User: The target is a pyridoxamine 5'-phosphate oxidase family protein from Gammaproteobacteria, and the binder is a 78-residue minibinder.
Target: MNELNDEMKKMLAKQLPVQATSSPNGVPDIGPKRSLRLYDDRTLIYNENTGGQTLKNIKAGSKMAVVIIDREALDGYRFVGTPELFLAGKPFDDALTFAEKMG
Starting binder: GIKIIVKMNPKSIEELVESFKEEEETAKSLEELEKKVEEKFEKILRASGGLLAKDEEEAKAIFKAVFEVLKEKFEERN

The two are predicted to dock like this:
């Protein structure tokens, strides 16, 4: 999967995404990410504020699986993305702006 | 594949200083630097959800410590 299609974008805007990572020895970690949102057609963005197990797994090289489910429609999307960590630069600055708009 | 940008929450003075690298390198005066850093620091505080500083007093102390480092870097470069 190289781009998000229109249906996935609509569902991402409406539903609470859930994401999963794994440790190097295969221990899974899963949880919701309210701040996960569209950055562009090929990119999502979220704020990792707590720095818990998800961040540890990402630093150790984990990919991120994301699921978005519409329980009422009995419908959903699932994909795997490549996380990249930022403390500065344009992606970091854009994340600050997105967080402000979502309030 | 799909990329996921992960904004990390800076937690140390050193990480905060890194977050202001562009502002330090591009500011034309100390007054401009302070204004830019203060504005961005307020955004970082809000985005942190209260995890960076527990109250306004701690936030001001953190800002002062960070800005002293940035001021020194700015003065060495100029």
């Amino acid at each position: 999967m190289n781009e998000l299609n229109d249906e996935m974008k609509k569902m991402l805007a409406k539903q609470l995404p859930v994401q999963a990572t794994s440790s190097p020895n295969g221990v899974p970690d899963i949880g919701p990410k309210r701040s996960l949102r569209l950055y562009d057609d090929r990119t999502l963005i979220y704020n990792e504020n707590t720095g818990g197990q998800t961040l540890k797994n990402i630093k150790a090289g984990s990919k991120m699986a994301v699921v978005i489910i519409d329980r009422e429609a009995l419908d959903g999307y699932r994909f795997v993305g490549t996380p990249e960590l930022f403390l500065a630069g344009k992606p970091f600055d854009d994340a600050l702006t997105f967080a402000e708009k979502m309030g | 594949g799909i990329k996921i940008i992960v904004k990390m929450n800076p937690k140390s003075i050193e990480e905060l200083v890194e977050s202001f690298k562009e502002e330090e390198e591009t500011a034309k005066s100390l007054e401009e630097l302070e204004k830019k850093v203060e504005e961005k620091f307020e955004k970082i505080l809000r985005a942190s959800g209260g995890l960076l500083a527990k109250d306004e007093e701690e936030a001001k102390a953190i800002f002062k410590a960070v800005f002293e480092v940035l001021k020194e870097k700015f003065e060495e470069r100029n």
Nothing here has been tested at the bench: the complexes are modelled, and each verdict rests on how a structure predictor rates the interface. The first candidate carries I4→G + S48→Q, one substitution in the binder's first strand and one in its second helix. How does it fare?

Expert: It underperforms the starting design in silico by a wide margin, so the start remains the working design. There, I4 lies against target M64, G81 and P83 and pairs through its backbone with target E84, while S48 has no steady partner. The candidate's placement is too uncertain to read new contacts. Glycine has no side chain to fill that greasy site, a possible reason, though the two substitutions aren't separated.

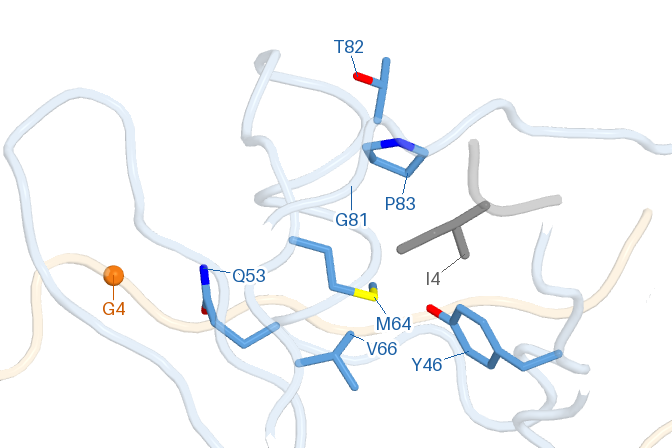
Close-up of I4→G, with the old side chain in gray, the new residue in orange, laid onto the earlier pose, and target Y46, Q53, M64, V66, G81, T82 and P83 in blue. Here and below, any dashes link polar atoms that lie close in one sampled model; the description keeps to bonds found in a majority of the models.

User: Next is M8→Q + K11→L, at the end of the first strand and in the loop after it. What happens?

Expert: This pair outperforms the start in silico and becomes the working design. M8 touches target L85 and L87; Q8 touches L55 and L87 and keeps the backbone pairing with F86. K11 gives up a side-chain hydrogen bond to the backbone of target T50, and L11 only grazes G51. Elsewhere, K7 gains a hydrogen bond to target N49, N9 pairs with E48, and E15 forms a salt bridge with K59. Those new polar links may outweigh the lost one, but the gain belongs to the pair.

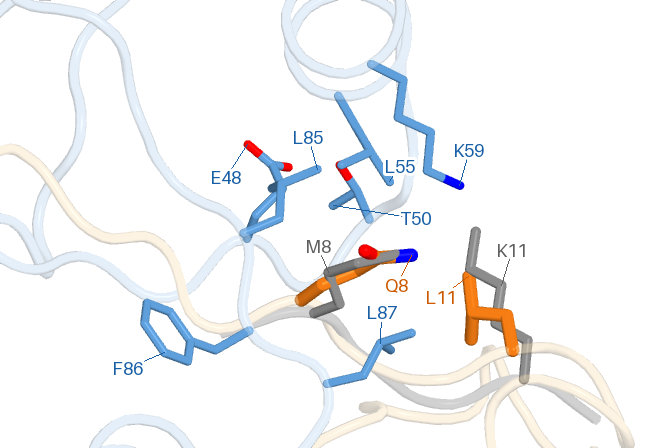
Close-up of M8→Q and K11→L with target E48, T50, L55, K59, L85, F86 and L87.

User: Now I5→L + Q8→W + A47→N: two strand positions and one in the second helix. Better or worse?

Expert: In silico, the trio falls far short of the working design, which stays. Yet L5 keeps all of I5's target contacts, including Y39, I45, F86 and P91, and adds E84. W8 spreads over more of the target, from E48 to G51 as well as L55, L85 and L87, and N47 gains a hydrogen bond to E100. Against that, N9 loses its pairing with target E48. The bulk of tryptophan may be what disturbs this edge, but the trio doesn't isolate it.

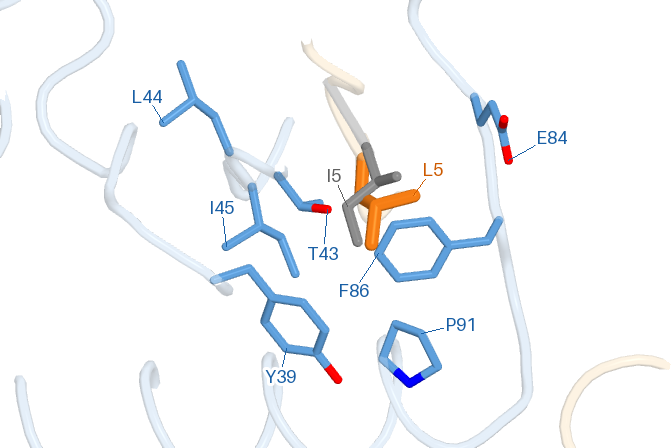
Close-up of I5→L with target Y39, T43, L44, I45, E84, F86 and P91.

User: The next candidate has L11→M + S19→N, in the loop and the first helix. Does it help?

Expert: No, it underperforms in silico by a wide margin, and the working design is unchanged. S19's side chain hydrogen-bonds to the backbone of target L87. N19 keeps that bond and also touches A88 and F92, while M11 loses even L11's slight contact with G51. The E15 salt bridge to target K59 disappears, as does E18's contact with L87. Those losses point the right way, but they don't clearly account for so large a drop.

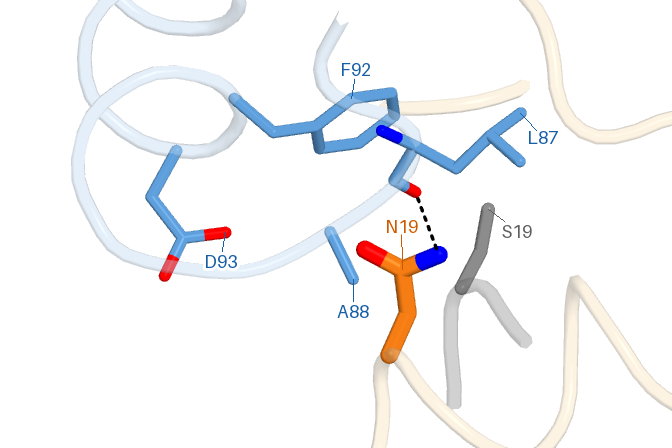
Close-up of S19→N with target L87, A88, F92 and D93.

User: What about G1→M + K7→R + S29→T, covering the binder's first residue, the first strand and a loop?

Expert: Together they outperform the working design in silico and replace it. G1 offers only a backbone hydrogen bond to target N2; M1 keeps it, pairs with the target's own M1 and covers K63 and V80. R7 retains K7's strand pairing with Y46 and E48 and its bond to N49, adding a hydrogen bond to N47 and contact with L96. Position 29 touches nothing on the target before or after. The larger side chains at 1 and 7 plausibly help, though their shares are unknown. The E15 salt bridge to K59 is lost along the way.

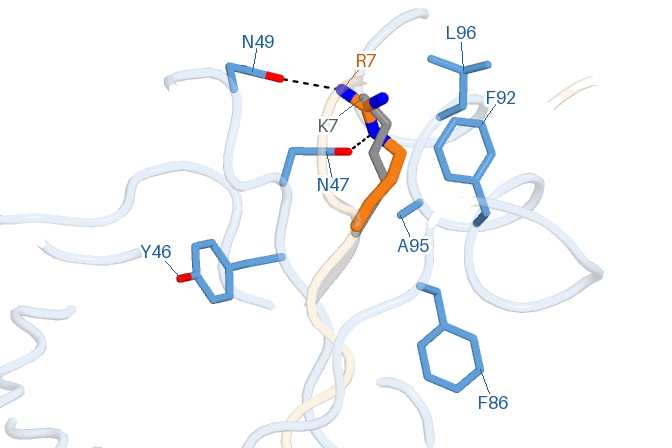
Close-up of K7→R with target Y46, N47, N49, F86, F92, A95 and L96.

User: A single substitution follows: E18→P, within the first helix. How does that do?

Expert: It underperforms in silico, plainly though not drastically, so the working design holds. E18 rests on target L87, whereas P18 just brushes A88. N9 loses its backbone pairing with target E48, and I2 lets go of E3 and R42 while gaining a pairing with V80. Proline generally fits poorly inside a helix, which may contribute.

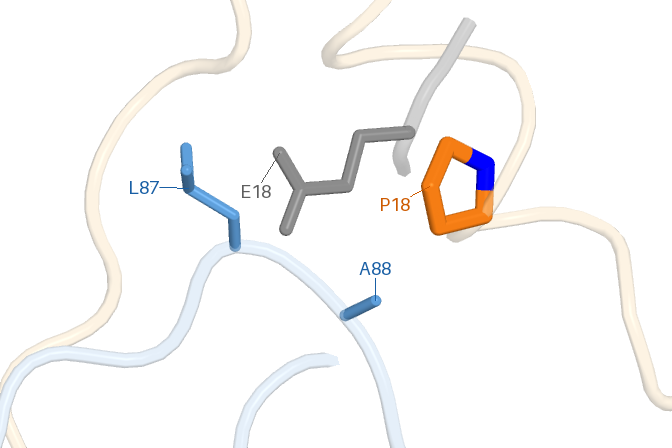
Close-up of E18→P with target L87 and A88.

User: And E18→V at the same position?

Expert: This too underperforms in silico, and it isn't carried forward. V18 still rests on target L87, so the local contact doesn't explain the result. Farther away, K43 loses its contact with target E100, P10 gains one with L87, and E23 no longer sits near the like-charged D93. With both replacements predicted to be worse, glutamate looks preferable at 18, for reasons the contacts leave open.

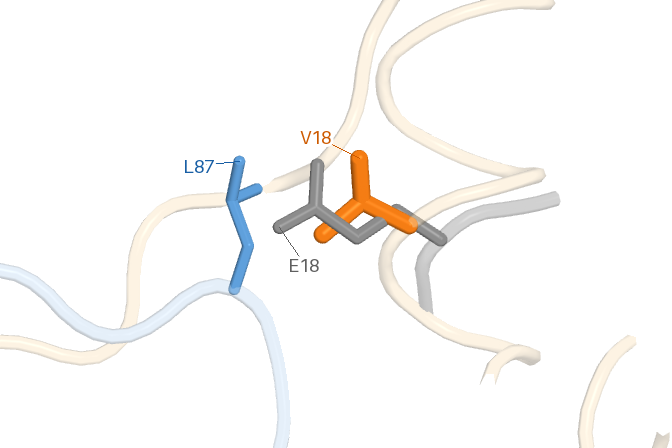
Close-up of E18→V with target L87.

User: Then K43→R, in the second helix. Does the swap of one positive residue for another matter?

Expert: It does: the candidate outperforms in silico and becomes the working design. K43 touches target L96 and E100. R43 keeps L96, gains a hydrogen bond to T97 and forms a salt bridge with E100. Arginine's larger charged group can hold several polar partners at once, a likely reason for the gain, and here no other substitution shares the credit.

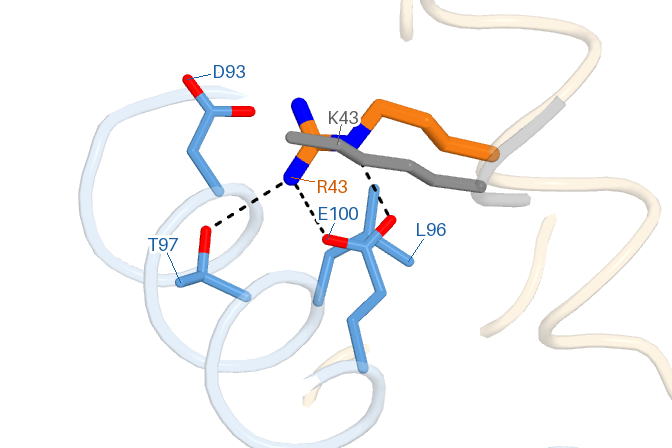
Close-up of K43→R with target D93, L96, T97 and E100.

User: K36→Q sits in the same helix. What does it change?

Expert: Almost nothing; it performs on a par with the working design in silico and isn't adopted. Neither K36 nor Q36 has a steady target contact, so losing the positive charge there appears to cost little.

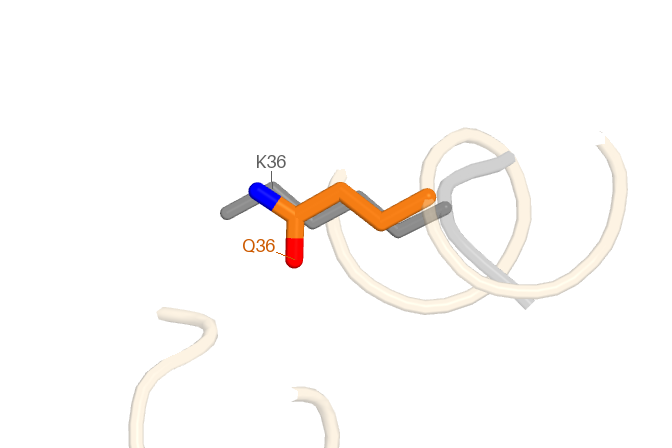
Close-up of K36→Q, with no target residue near enough to be drawn.

User: Next comes E15→K + K40→V, one substitution in each of the first two helices. The outcome?

Expert: A steep drop: it underperforms in silico by a wide margin, leaving the working design in place. Before the change, E15 lies on target L87, and K40 touches F92 while forming a salt bridge with D93. The new pose is too uncertain to interpret. Uncharged valine can't make that salt bridge, which may be part of the trouble, but E15→K changes at the same time.

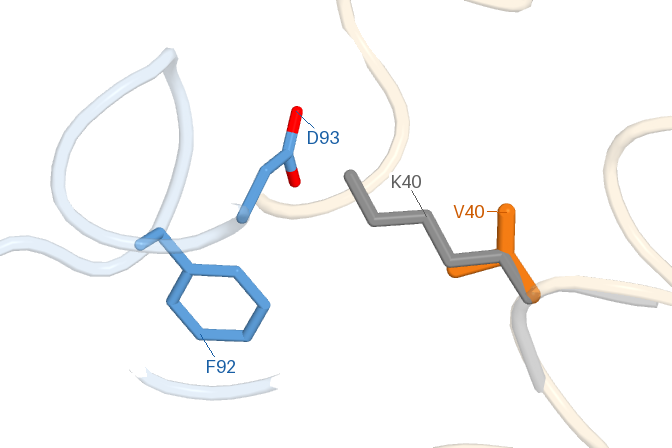
Close-up of K40→V, laid onto the earlier pose, with target F92 and D93.

User: How about V6→L + Q8→L, both in the first strand?

Expert: The pair underperforms far below the working design in silico and is dropped. V6 touches target Y46, E48, I58, P83, E84 and L85; L6 keeps only Y46, P83 and L85. L8 gains E48, L85 and F86 beside L55 and L87. Both positions keep their backbone pairing, but I2 loses its own with T82. Leucine's extra size may suit position 6 poorly, and added greasy contact at 8 again fails to bring a better prediction. The two effects can't be divided.

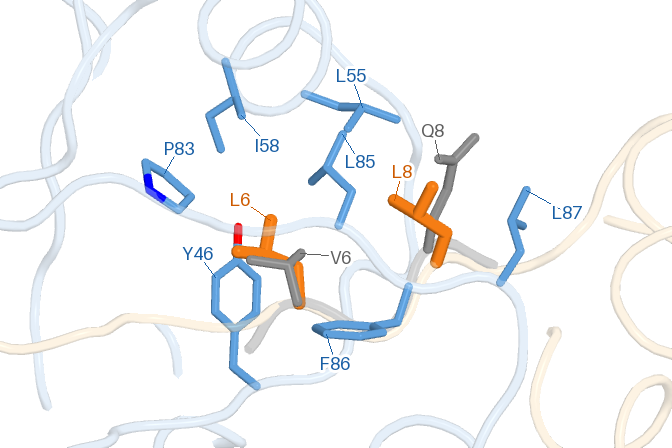
Close-up of V6→L and Q8→L with target Y46, L55, I58, P83, L85, F86 and L87.

User: And R7→E + Q8→Y, neighbors in that strand?

Expert: Another large loss in silico, so the working design stands. R7 hydrogen-bonds to target N47 and N49 and touches F92, A95 and L96; Q8 touches L55 and L87. No reliable pose comes with the candidate. E7 reverses the charge in a stretch that pairs with target E48, so repulsion is a possible cause, but Y8 may share the blame.

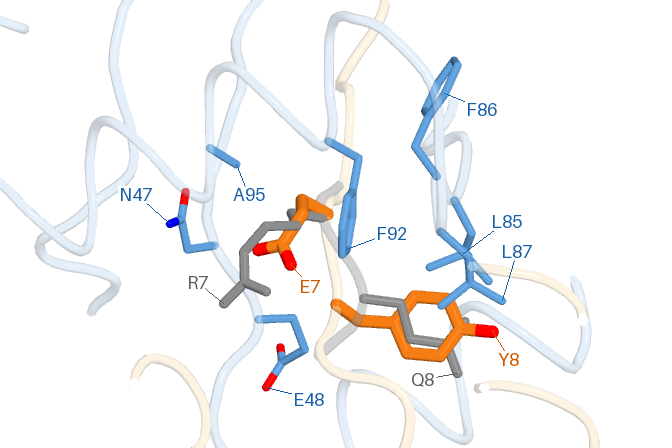
Close-up of R7→E and Q8→Y with target N47, E48, L85, F86, L87, F92 and A95.

User: M1→G + R43→K puts two earlier residues back. Does the design tolerate it?

Expert: Not well: it underperforms in silico and isn't kept. G1 retains the backbone hydrogen bond to target N2 but loses K63, V80 and the pairing with the target's M1. K43 touches L96 and E100 without R43's salt bridge or its hydrogen bond to T97. This agrees with the gain seen for K43→R alone; how much M1 adds remains unclear.

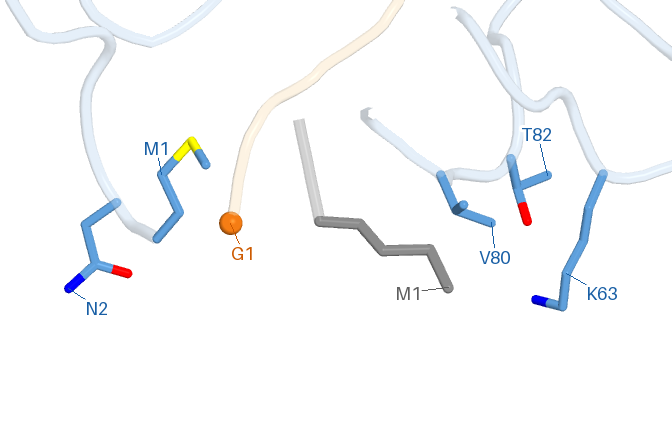
Close-up of M1→G with target M1, N2, K63, V80 and T82.

User: Consider E25→K + L51→F, in the first helix and a later loop.

Expert: In silico the pair is level with the working design, which is retained. E25 and K25 both lack a steady target contact. L51 and F51 both cover target N49 and T50, so the aromatic ring seems to replace leucine without clear gain or cost.

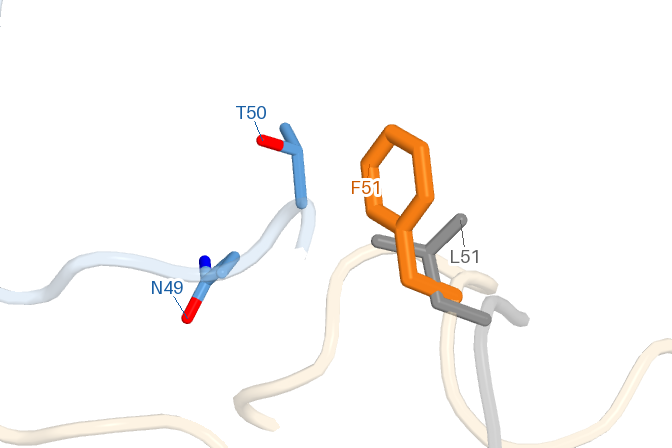
Close-up of L51→F with target N49 and T50.

User: What if L51→F is joined instead by E57→S, in the third helix?

Expert: The result is again about even in silico, and nothing is carried forward. F51 covers the same N49 and T50, while position 57 stays clear of the target with either residue. A47 gains a backbone hydrogen bond to target N49, without visible benefit.

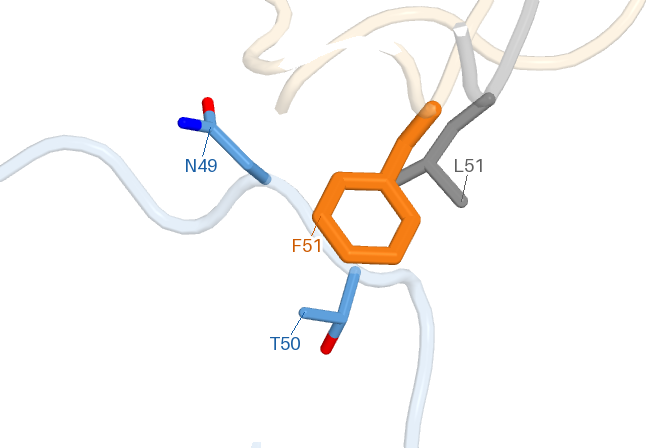
Close-up of L51→F, here combined with E57→S, with target N49 and T50.

User: I4→L is a subtle one, in the first strand. Does it pass?

Expert: It underperforms by a wide margin in silico, and I4 stays. I4 touches target Y46, M64 and G81 and pairs with T82 and E84. L4 touches L44, M64 and P83 and keeps only the E84 pairing, while M1 loses K63 and V80. Both side chains are greasy and equal in size, so their different shape is the likely issue.

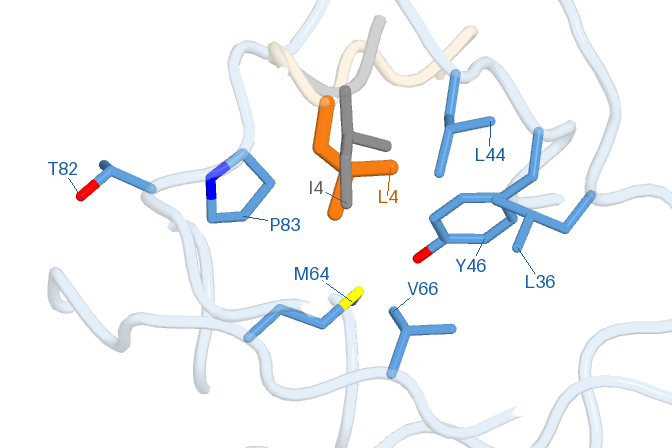
Close-up of I4→L with target L36, L44, Y46, M64, V66, T82 and P83.

User: Now N9→L + L51→F + E57→S, where N9 sits just past the first strand.

Expert: The trio underperforms in silico, so the working design stays. N9's side chain hydrogen-bonds to the backbone of target N49; L9 can't, though it still touches N49 and keeps the backbone pairing with E48. Since L51→F + E57→S alone comes out level, the loss points to N9→L, and the missing polar bond is a reasonable explanation.

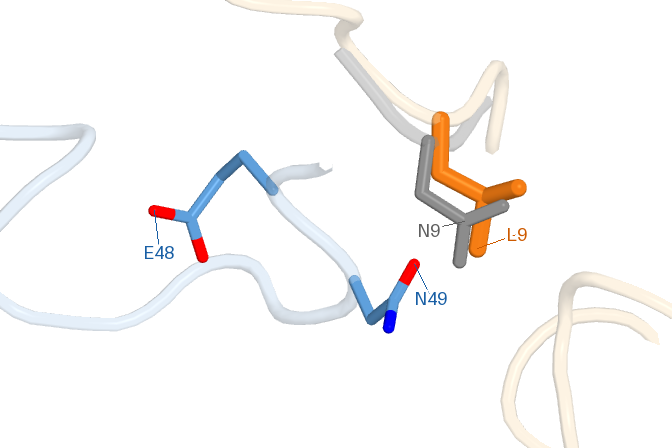
Close-up of N9→L with target E48 and N49.

User: Which design is the overall best?

Expert: The one set by K43→R. It combines M8→Q, K11→L, G1→M, K7→R, S29→T and K43→R, and it outperforms the start in silico by a wide margin.
Best design: MIKIIVRQNPLSIEELVESFKEEEETAKTLEELEKKVEEKFERILRASGGLLAKDEEEAKAIFKAVFEVLKEKFEERN

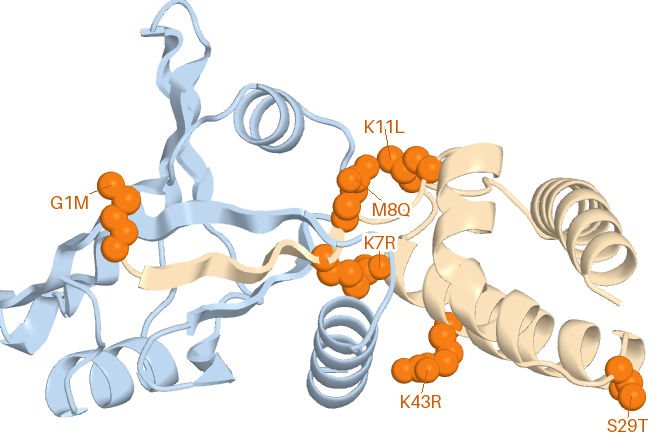
The whole final complex, with the target in pale blue, the binder in pale orange and the side chains that differ from the start as orange spheres.

User: So what does this target want from a binder?

Expert: The predictions favor a first strand that pairs by its backbone with target residues on two sides, R42 to E48 and T82 to F86. Within it, position 4 wants isoleucine: leucine alone is costly, and glycine fares badly in company. Keeping I5 and V6 is the safer choice, although leucine was tried at each only alongside other changes. Position 7 suits a long, positive side chain that reaches N47 and N49. At 8, glutamine is favored; tryptophan, leucine and tyrosine all appear in candidates that do far worse, never alone. Asparagine at 9 should keep its polar link to N49.

On the helices, lysine at 40 faces D93, and arginine at 43 answers E100 and T97, the best-isolated gain. Glutamate at 18 is preferred over valine or proline, and serine at 19 is worth keeping for its bond to L87, with asparagine tested only in a pair. Positions without target contact, such as 36, have room to vary, and 51 accepts leucine or phenylalanine. What to avoid is extra greasy bulk at the end of the strand, lost positive charge opposite D93 and E100, and the assumption that more contact means a better prediction.